The starting design is a nanobody of 119 residues, set against an AlpA family phage regulatory protein from Alteromonadaceae.

Target sequence: MTDVTILRLPEVLLKSGSKRSTLWQHIKAGLFVPPIKLGGRSSGFIKHEVDAIIAAHAVGMDDKEVKDLVVKLVEKRKESASKLLQELVA

Starting nanobody: EVQLVESGGGLVQPGGSLRLSCAASGRTSSLLMVGWFRQAPGQEREFVALIQWSSGDTDYSDSAKGRFTISRDNAKNTVYLQMNSLKPEDTGVYFCAASDKSRPYTTYWGQGTQVTVSS

Here is the predicted structure of the unmutated complex.
Amino acid sequence: MTDVTILRLPEVLLKSGSKRSTLWQHIKAGLFVPPIKLGGRSSGFIKHEVDAIIAAHAVGMDDKEVKDLVVKLVEKRKESASKLLQELVA
Amino acid sequence: EVQLVESGGGLVQPGGSLRLSCAASGRTSSLLMVGWFRQAPGQEREFVALIQWSSGDTDYSDSAKGRFTISRDNAKNTVYLQMNSLKPEDTGVYFCAASDKSRPYTTYWGQGTQVTVSS
């Protein structure tokens, strides 16, 4: 069974080396993925999405390339949810 | 590769103080972020404090603000957590964690040091 790993904000700051304010600025600018809601007031980040953005920086992608990656990650997130919903509504 | 060793844990009365140390060794020249997390029995690991290695900028959980201080000594490659006004709720295993630029996917964790706040 494959589970999605969820990171909380402090873990994301740890992995990325970014300050809290910088991370929120990047989310606003489309340079980082937005968090997902986990129920109630809880939110978190999908680990493989975080790792993908870290990898993009490690290989020297520019801001345009990172923004494109973020769009694709969010689209894939939505596609997976839509497929599940279609399968359940029969 | 980075190795982290925590020390300074122990038994202390409520209201007391402890200073935790996290000594980093190995390839420490490219450390990015170092921090403290804690885990009580039956609970998930919880954020305590972070320090950005290059700038010294810090971030704290709500429960740590005003009572705990994270600091670093670059010459010793060591991070400290000064814990004041300790409460029974602070009881748990305290883990040091770090990231570094040379291995961007890897988070390094120590084995932990026990802190027990009890009368």

Numbering is sequential along each chain, rather than by an antibody scheme. All structures and outcomes here come from computational prediction, and real binding may differ.

The nanobody sits over a target helix and the loop that follows it. Its Met33, Phe37, Leu50, Ala97 and Thr107 gather around the target's Leu14, while its Phe47 rests on the target's Pro10. From CDR2, Gln52 hydrogen-bonds to the backbone of the target's Gly17, and Asp57 and Asp59 form salt bridges with the target's Lys19 and Arg20. From CDR3, Ser99 hydrogen-bonds to the backbone of the target's Leu14, and Tyr105 reaches a second target helix at Asp51 and Ala55.

Every replacement is in the nanobody. Each variant is built on, and compared with, the best design so far, called the baseline.

## Arginine at 105, isoleucine at 107

With arginine in place of Tyr105 and isoleucine in place of Thr107, the modelled interface improves. Position 105 keeps its backbone hydrogen bond to the target's Lys15 and its contact with Asp51, but now lies against Ile54 instead of Ala55. Ile107 still touches the target's Leu14 and adds Lys15.

Arginine may suit the nearby acidic Asp51, and isoleucine offers more nonpolar surface than threonine, but their contributions cannot be separated. Both are carried into the new baseline.

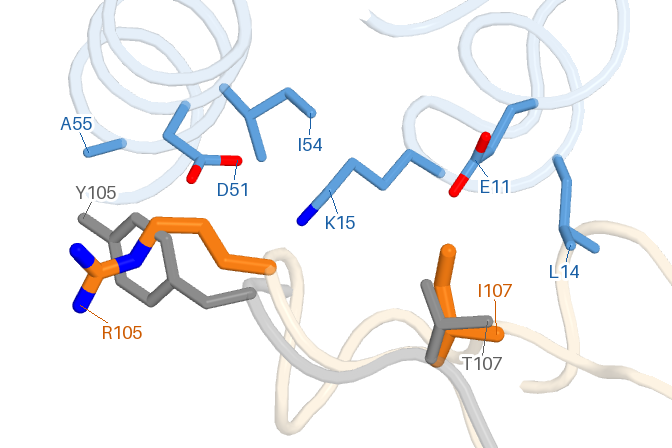
Arg105 and Ile107 (orange) replace the old side chains (gray) near the target's Leu14, Lys15, Asp51 and Ile54 (blue). Here and below, any dashes link polar atoms that lie close in one sampled model; a bond that most other predictions lack is treated as absent in the text.

## Aspartate at 52, tyrosine at 105

Aspartate in place of Gln52, together with tyrosine in place of Arg105, makes the modelled interface deteriorate. Gln52 hydrogen-bonds to the target's Gly17 backbone and leans on Lys19, whereas the shorter aspartate only grazes Gly17. Tyr105 adds contact with the target's Ala55, and smaller shifts occur elsewhere. The lost hydrogen bond is a plausible cost, though either replacement could be responsible.

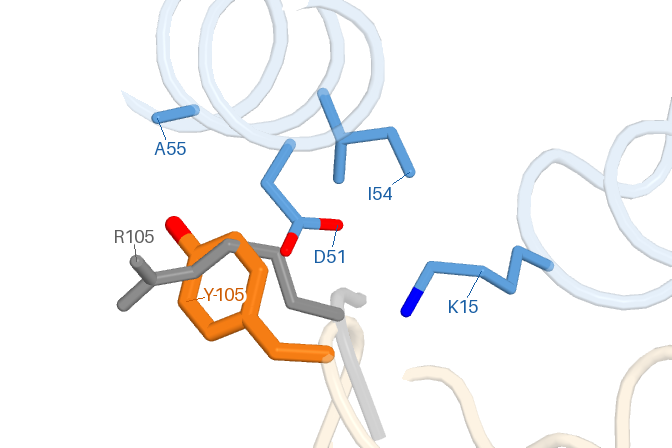
Tyrosine in place of Arg105, with the target's Lys15, Asp51, Ile54 and Ala55.

## Isoleucine at 57

When isoleucine stands in place of Asp57, the modelled interface deteriorates sharply, and the nanobody can no longer be placed with confidence. The aspartate lies against the target's Lys19 and pairs with its positive charge. Isoleucine cannot form that salt bridge, which suggests that the charge pair helps locate CDR2.

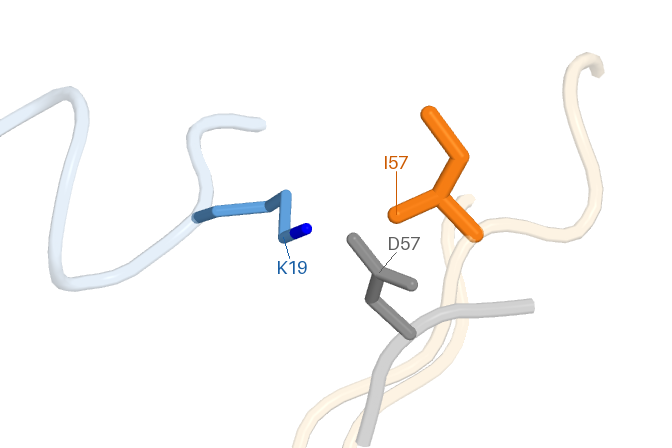
Isoleucine in place of Asp57, beside the target's Lys19.

## Leucine at 33

Leucine in place of Met33 causes a large deterioration, leaving no reliable model of the complex. In the baseline, this CDR1 methionine spans the target's Leu13, Leu14, Gly17 and Ser18, where helix turns into loop. Leucine is similarly hydrophobic, but shorter and branched, so the site probably depends on methionine's shape and flexibility.

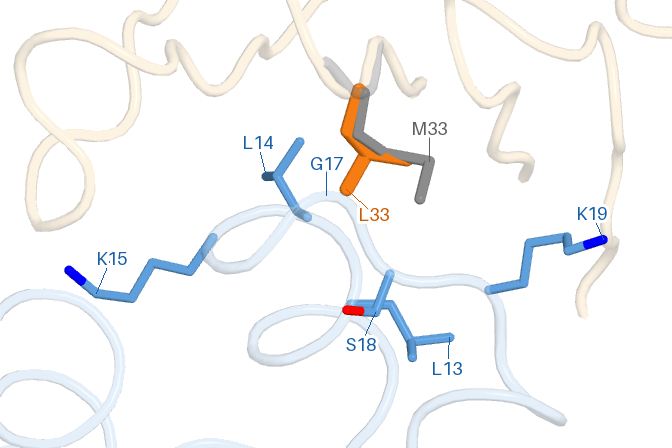
Leucine in place of Met33, laid onto the baseline pose near the target's Leu13, Leu14, Gly17 and Ser18.

## Glycine at 59

With glycine in place of Asp59, the modelled interface deteriorates greatly and the binding position becomes uncertain. Glycine has no side chain to continue the salt bridge with the target's Arg20. It also loosens the backbone, so both lost charge and added flexibility may contribute.

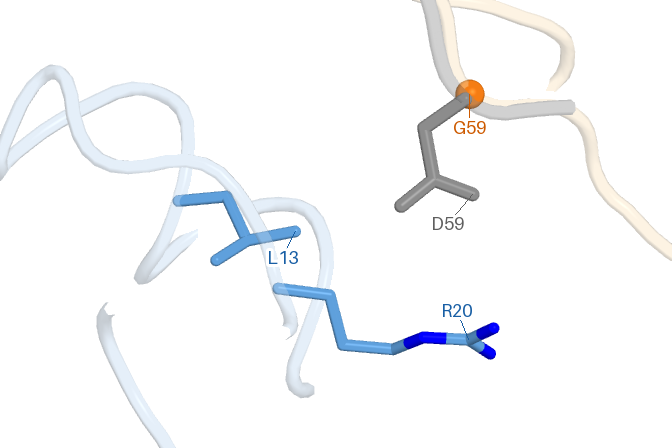
Glycine in place of Asp59, with the target's Leu13 and Arg20.

## Isoleucine at 99

The modelled interface deteriorates severely with isoleucine in place of Ser99, and no dependable pose emerges. Serine fits against the target's Lys15 and hydrogen-bonds to the backbone of Leu14. Isoleucine lacks the hydroxyl and needs more room, a likely problem so close to the target's main chain.

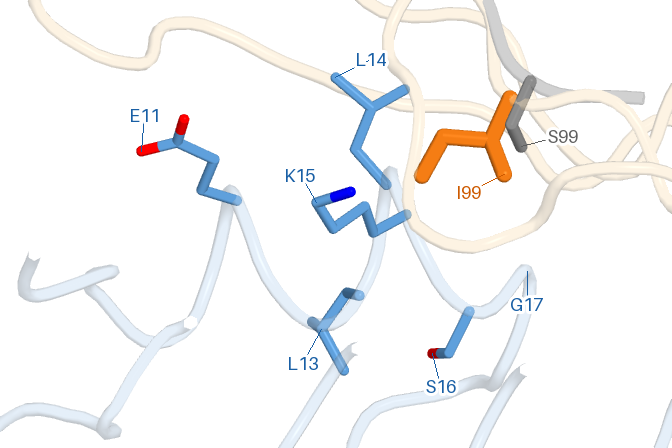
Isoleucine in place of Ser99, laid onto the baseline pose beside the target's Leu14 and Lys15.

## Alanine at 50, threonine at 98

Alanine in place of Leu50 and threonine in place of Ala98 bring a steep deterioration, with no trustworthy placement of the nanobody. Leu50 covers the target's Pro10, Leu13 and Leu14, while Ala98 only brushes Leu14. Trimming the leucine presumably uncovers this hydrophobic patch, although the threonine may also do harm.

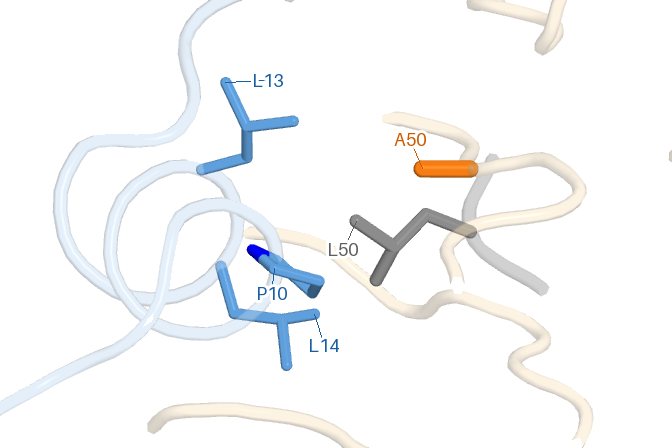
Alanine in place of Leu50, facing the target's Pro10, Leu13 and Leu14.

## Serine at 57, glutamate at 59

Given serine in place of Asp57 and glutamate in place of Asp59, the modelled interface deteriorates. Ser57 still touches the target's Lys19, but the salt bridge is gone. Glu59 keeps the bridge to the target's Arg20, adds a hydrogen bond to its backbone, and lies against both Arg20 and Leu13.

More contacts do not guarantee a better design. The lost charge at 57 may outweigh them, in line with the isoleucine result, but glutamate's own effect is unresolved.

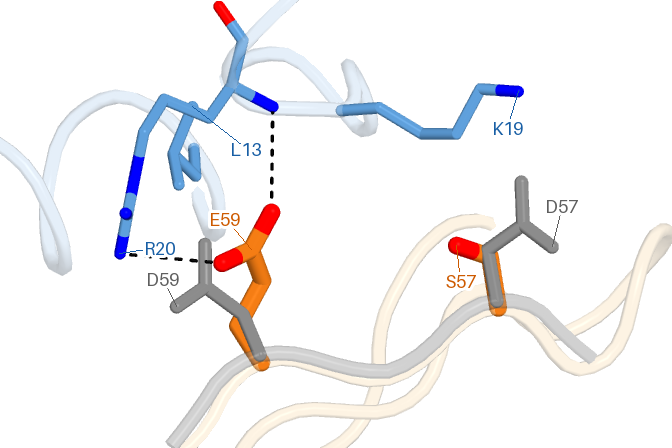
Serine in place of Asp57 and glutamate in place of Asp59, with the target's Leu13, Lys19 and Arg20.

## Asparagine at 52, tyrosine at 105

This variant has asparagine in place of Gln52 and tyrosine in place of Arg105, and its modelled interface deteriorates. Asparagine keeps the amide but is one carbon shorter, and it loses both the hydrogen bond to the target's Gly17 and the contact with Lys19. Tyrosine again adds the target's Ala55. Reach appears to matter for that hydrogen bond, but the tyrosine accompanies both replacements at 52 and could share the blame.

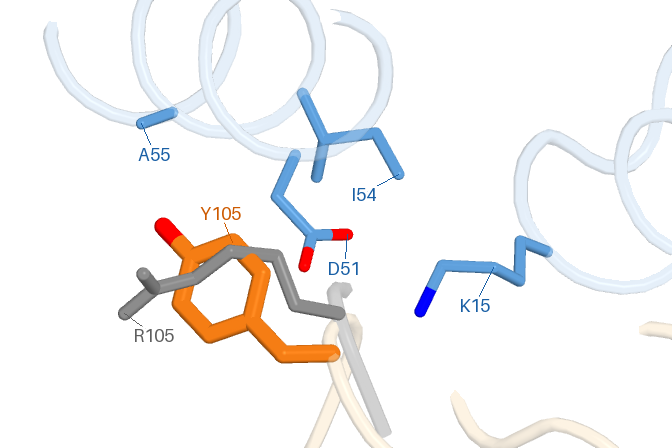
Tyrosine in place of Arg105, near the target's Lys15, Asp51, Ile54 and Ala55.

## Aspartate at 105

Aspartate in place of Arg105 makes the modelled interface deteriorate markedly. The backbone hydrogen bond to the target's Lys15 survives, since it needs no particular side chain, but the contacts with Asp51 and Ile54 vanish. Aspartate is probably too short and polar to cover this helix, and may be repelled by the target's Asp51.

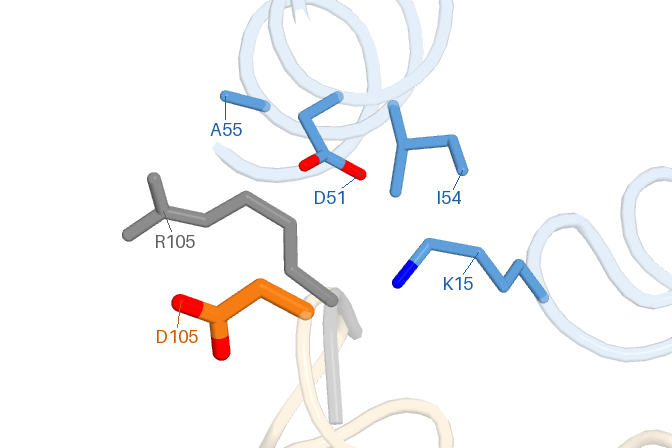
Aspartate in place of Arg105, with the target's Lys15, Asp51 and Ile54.

## Phenylalanine at 97, valine at 98

A large deterioration follows from phenylalanine in place of Ala97 and valine in place of Ala98, and the complex is no longer confidently predicted. Ala97 sits directly against the target's Leu14, among several other nanobody side chains. An aromatic ring could crowd that space, though the valine's part is unknown.

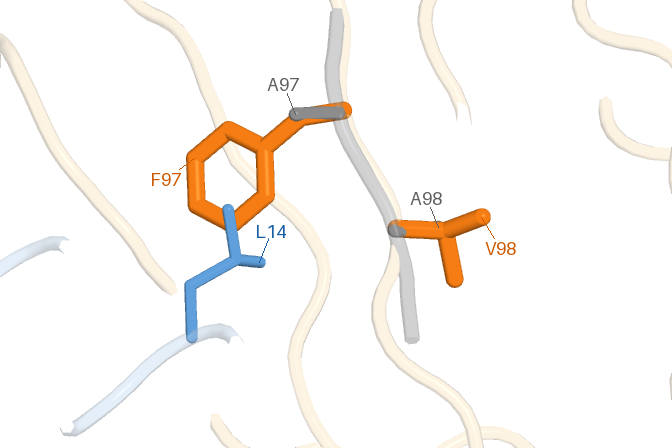
Phenylalanine and valine in place of Ala97 and Ala98, laid onto the baseline pose by the target's Leu14.

## Leucine at 105

With leucine in place of Arg105, the modelled interface improves. The backbone still hydrogen-bonds to the target's Lys15, and the side chain still meets Asp51 and Ile54, so the contacts alone do not explain the gain. A compact hydrophobic group may simply suit Ile54 better, and a positive charge is evidently unnecessary. Leu105 joins Ile107 in the baseline.

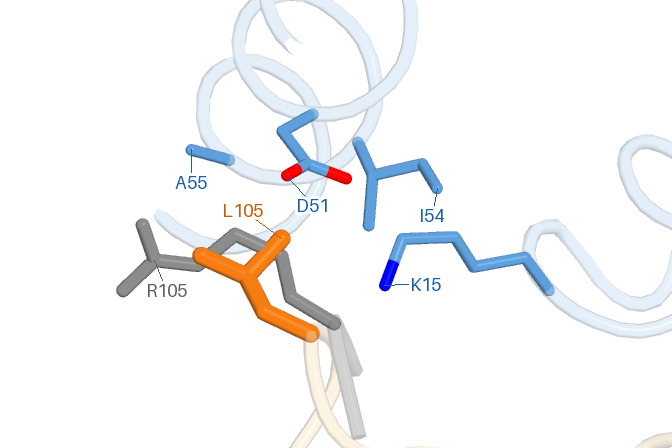
Leucine in place of Arg105, against the target's Lys15, Asp51 and Ile54.

## Phenylalanine at 57, glutamate at 105

Combining phenylalanine in place of Asp57 with glutamate in place of Leu105 makes the modelled interface deteriorate heavily. Phe57 touches the target's Lys19 without a salt bridge. Glu105 loses the target's Ile54 and sits beside the like-charged Asp51. Minor new contacts, such as the nanobody's Pro104 on Ile54, do not compensate. Both replacements resemble earlier unfavorable ones, and either could dominate.

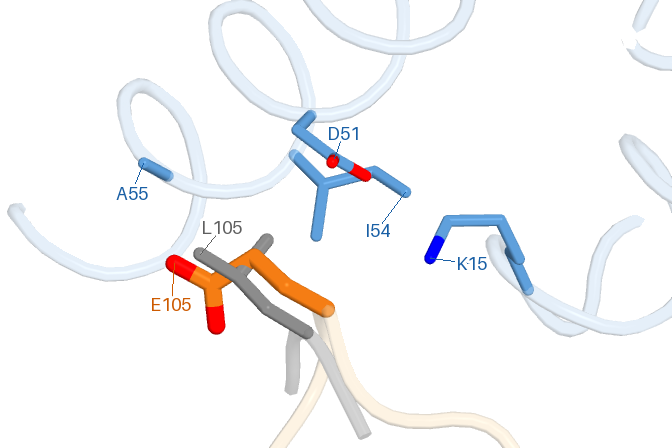
Glutamate in place of Leu105, with the target's Lys15, Asp51 and Ile54.

## Tyrosine at 105

Tyrosine in place of Leu105, now on its own, leads the modelled interface to deteriorate. The ring contacts the target's Asp51 and Ala55 but gives up Ile54. In CDR1, Met33 loses the target's Leu13 while Leu32 gains Gly17. Tyrosine does reach Ile54 in earlier variants that also fall short, so the quality of fit probably matters more than merely touching it.

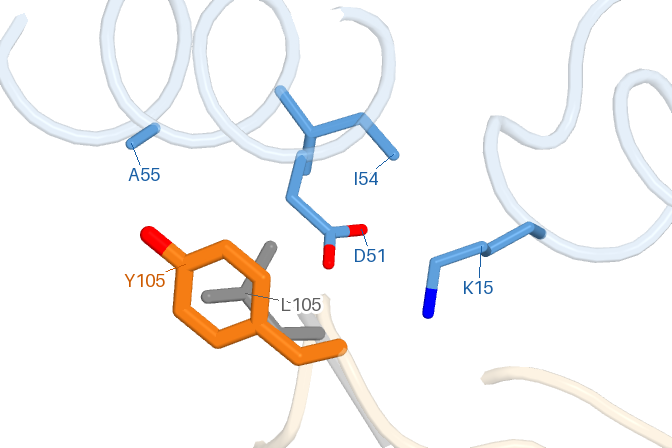
Tyrosine in place of Leu105, beside the target's Asp51, Ile54 and Ala55.

## Phenylalanine at 50, threonine at 98

The modelled interface deteriorates strongly with phenylalanine in place of Leu50 and threonine in place of Ala98. Despite its size, Phe50 keeps only the target's Leu13, losing Pro10 and Leu14. Thr98 hardly meets Leu14, just like the alanine before it. The nanobody's Met33 and Ala97 also lose contact with the target's Leu13 and Leu14, respectively. The rigid ring may disturb the whole cluster, though an effect of threonine cannot be excluded.

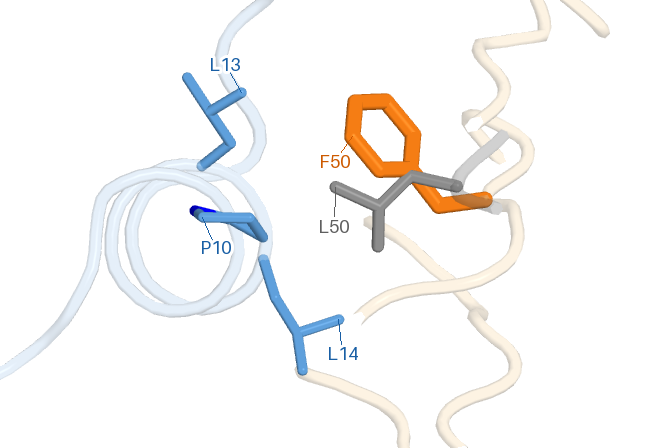
Phenylalanine in place of Leu50, with the target's Pro10, Leu13 and Leu14.

## Tryptophan at 33, tyrosine at 105

With tryptophan in place of Met33 and tyrosine in place of Leu105, the modelled interface deteriorates drastically and has no well-defined pose. Tyrosine alone costs less and leaves the nanobody in position, which points to tryptophan as the main problem. Its broad rings probably cannot follow the target surface from Leu13 to Ser18 as methionine does.

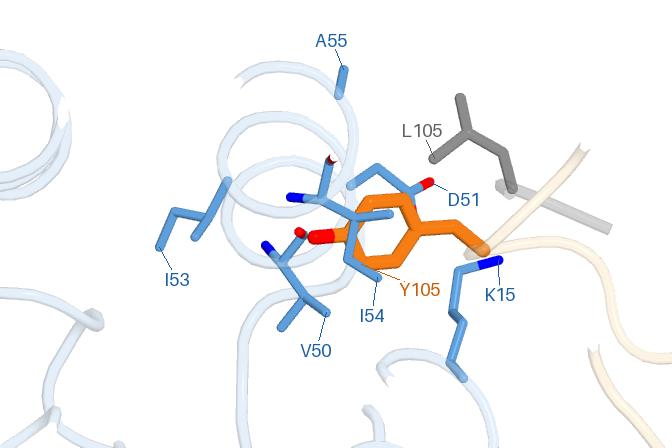
Tyrosine in place of Leu105, laid onto the baseline pose near the target's Lys15, Asp51, Ile54 and Ala55.

## Alanine at 50

Alanine in place of Leu50, with nothing else changed, produces a large deterioration of the modelled interface. Where leucine covers the target's Pro10, Leu13 and Leu14, alanine makes no consistent contact, and the nanobody's Ala97 also slips off Leu14. This isolates the cost of shortening Leu50, and suggests that the earlier pairing with Thr98 would have suffered even without the threonine.

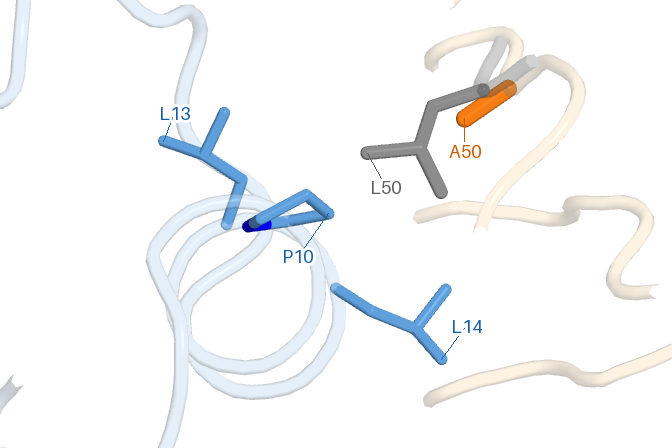
Alanine in place of Leu50, opposite the target's Pro10, Leu13 and Leu14.

## What the target wants from a binder

The best design has leucine in place of the original Tyr105 and isoleucine in place of Thr107. Its modelled interface improves on the start and is predicted with confidence.

Final nanobody: EVQLVESGGGLVQPGGSLRLSCAASGRTSSLLMVGWFRQAPGQEREFVALIQWSSGDTDYSDSAKGRFTISRDNAKNTVYLQMNSLKPEDTGVYFCAASDKSRPLTIYWGQGTQVTVSS

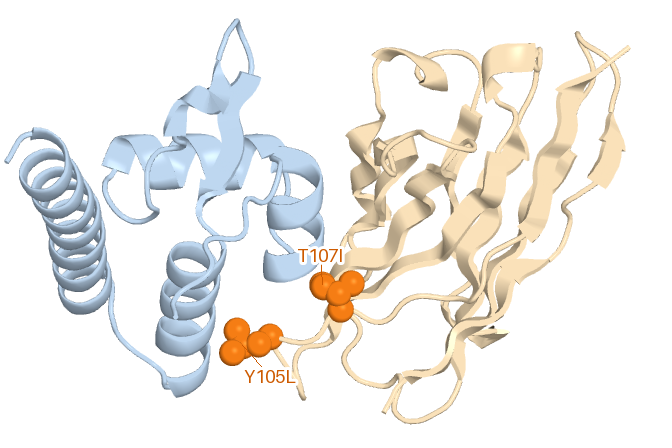
The final complex, with the target in pale blue, the nanobody in pale orange, and Leu105 and Ile107 as orange spheres.

The predictions favor a closely fitted hydrophobic cluster around the target's Leu14, extending to Pro10 and Leu13. In the nanobody, this means a flexible methionine at 33 and a leucine at 50, supported by Phe37, Phe47, Ala97 and Ile107. Shape appears to matter as much as hydrophobicity: leucine at 33 and alanine at 50 are costly alone, and variants with aromatic rings at 33, 50 or 97 fare badly, though always alongside another replacement.

Around this core, the predictions favor acidic side chains at nanobody positions 57 and 59, facing the target's Lys19 and Arg20. They also favor a small hydrogen-bonding serine at 99 and, less certainly, a glutamine at 52 long enough to reach the target's Gly17 backbone. At 105, facing the target's Asp51 and Ile54, leucine is preferred to arginine or tyrosine. The changes to avoid are removing either salt bridge, crowding or hollowing out the cluster around the target's Leu14, and placing a negative charge beside its Asp51.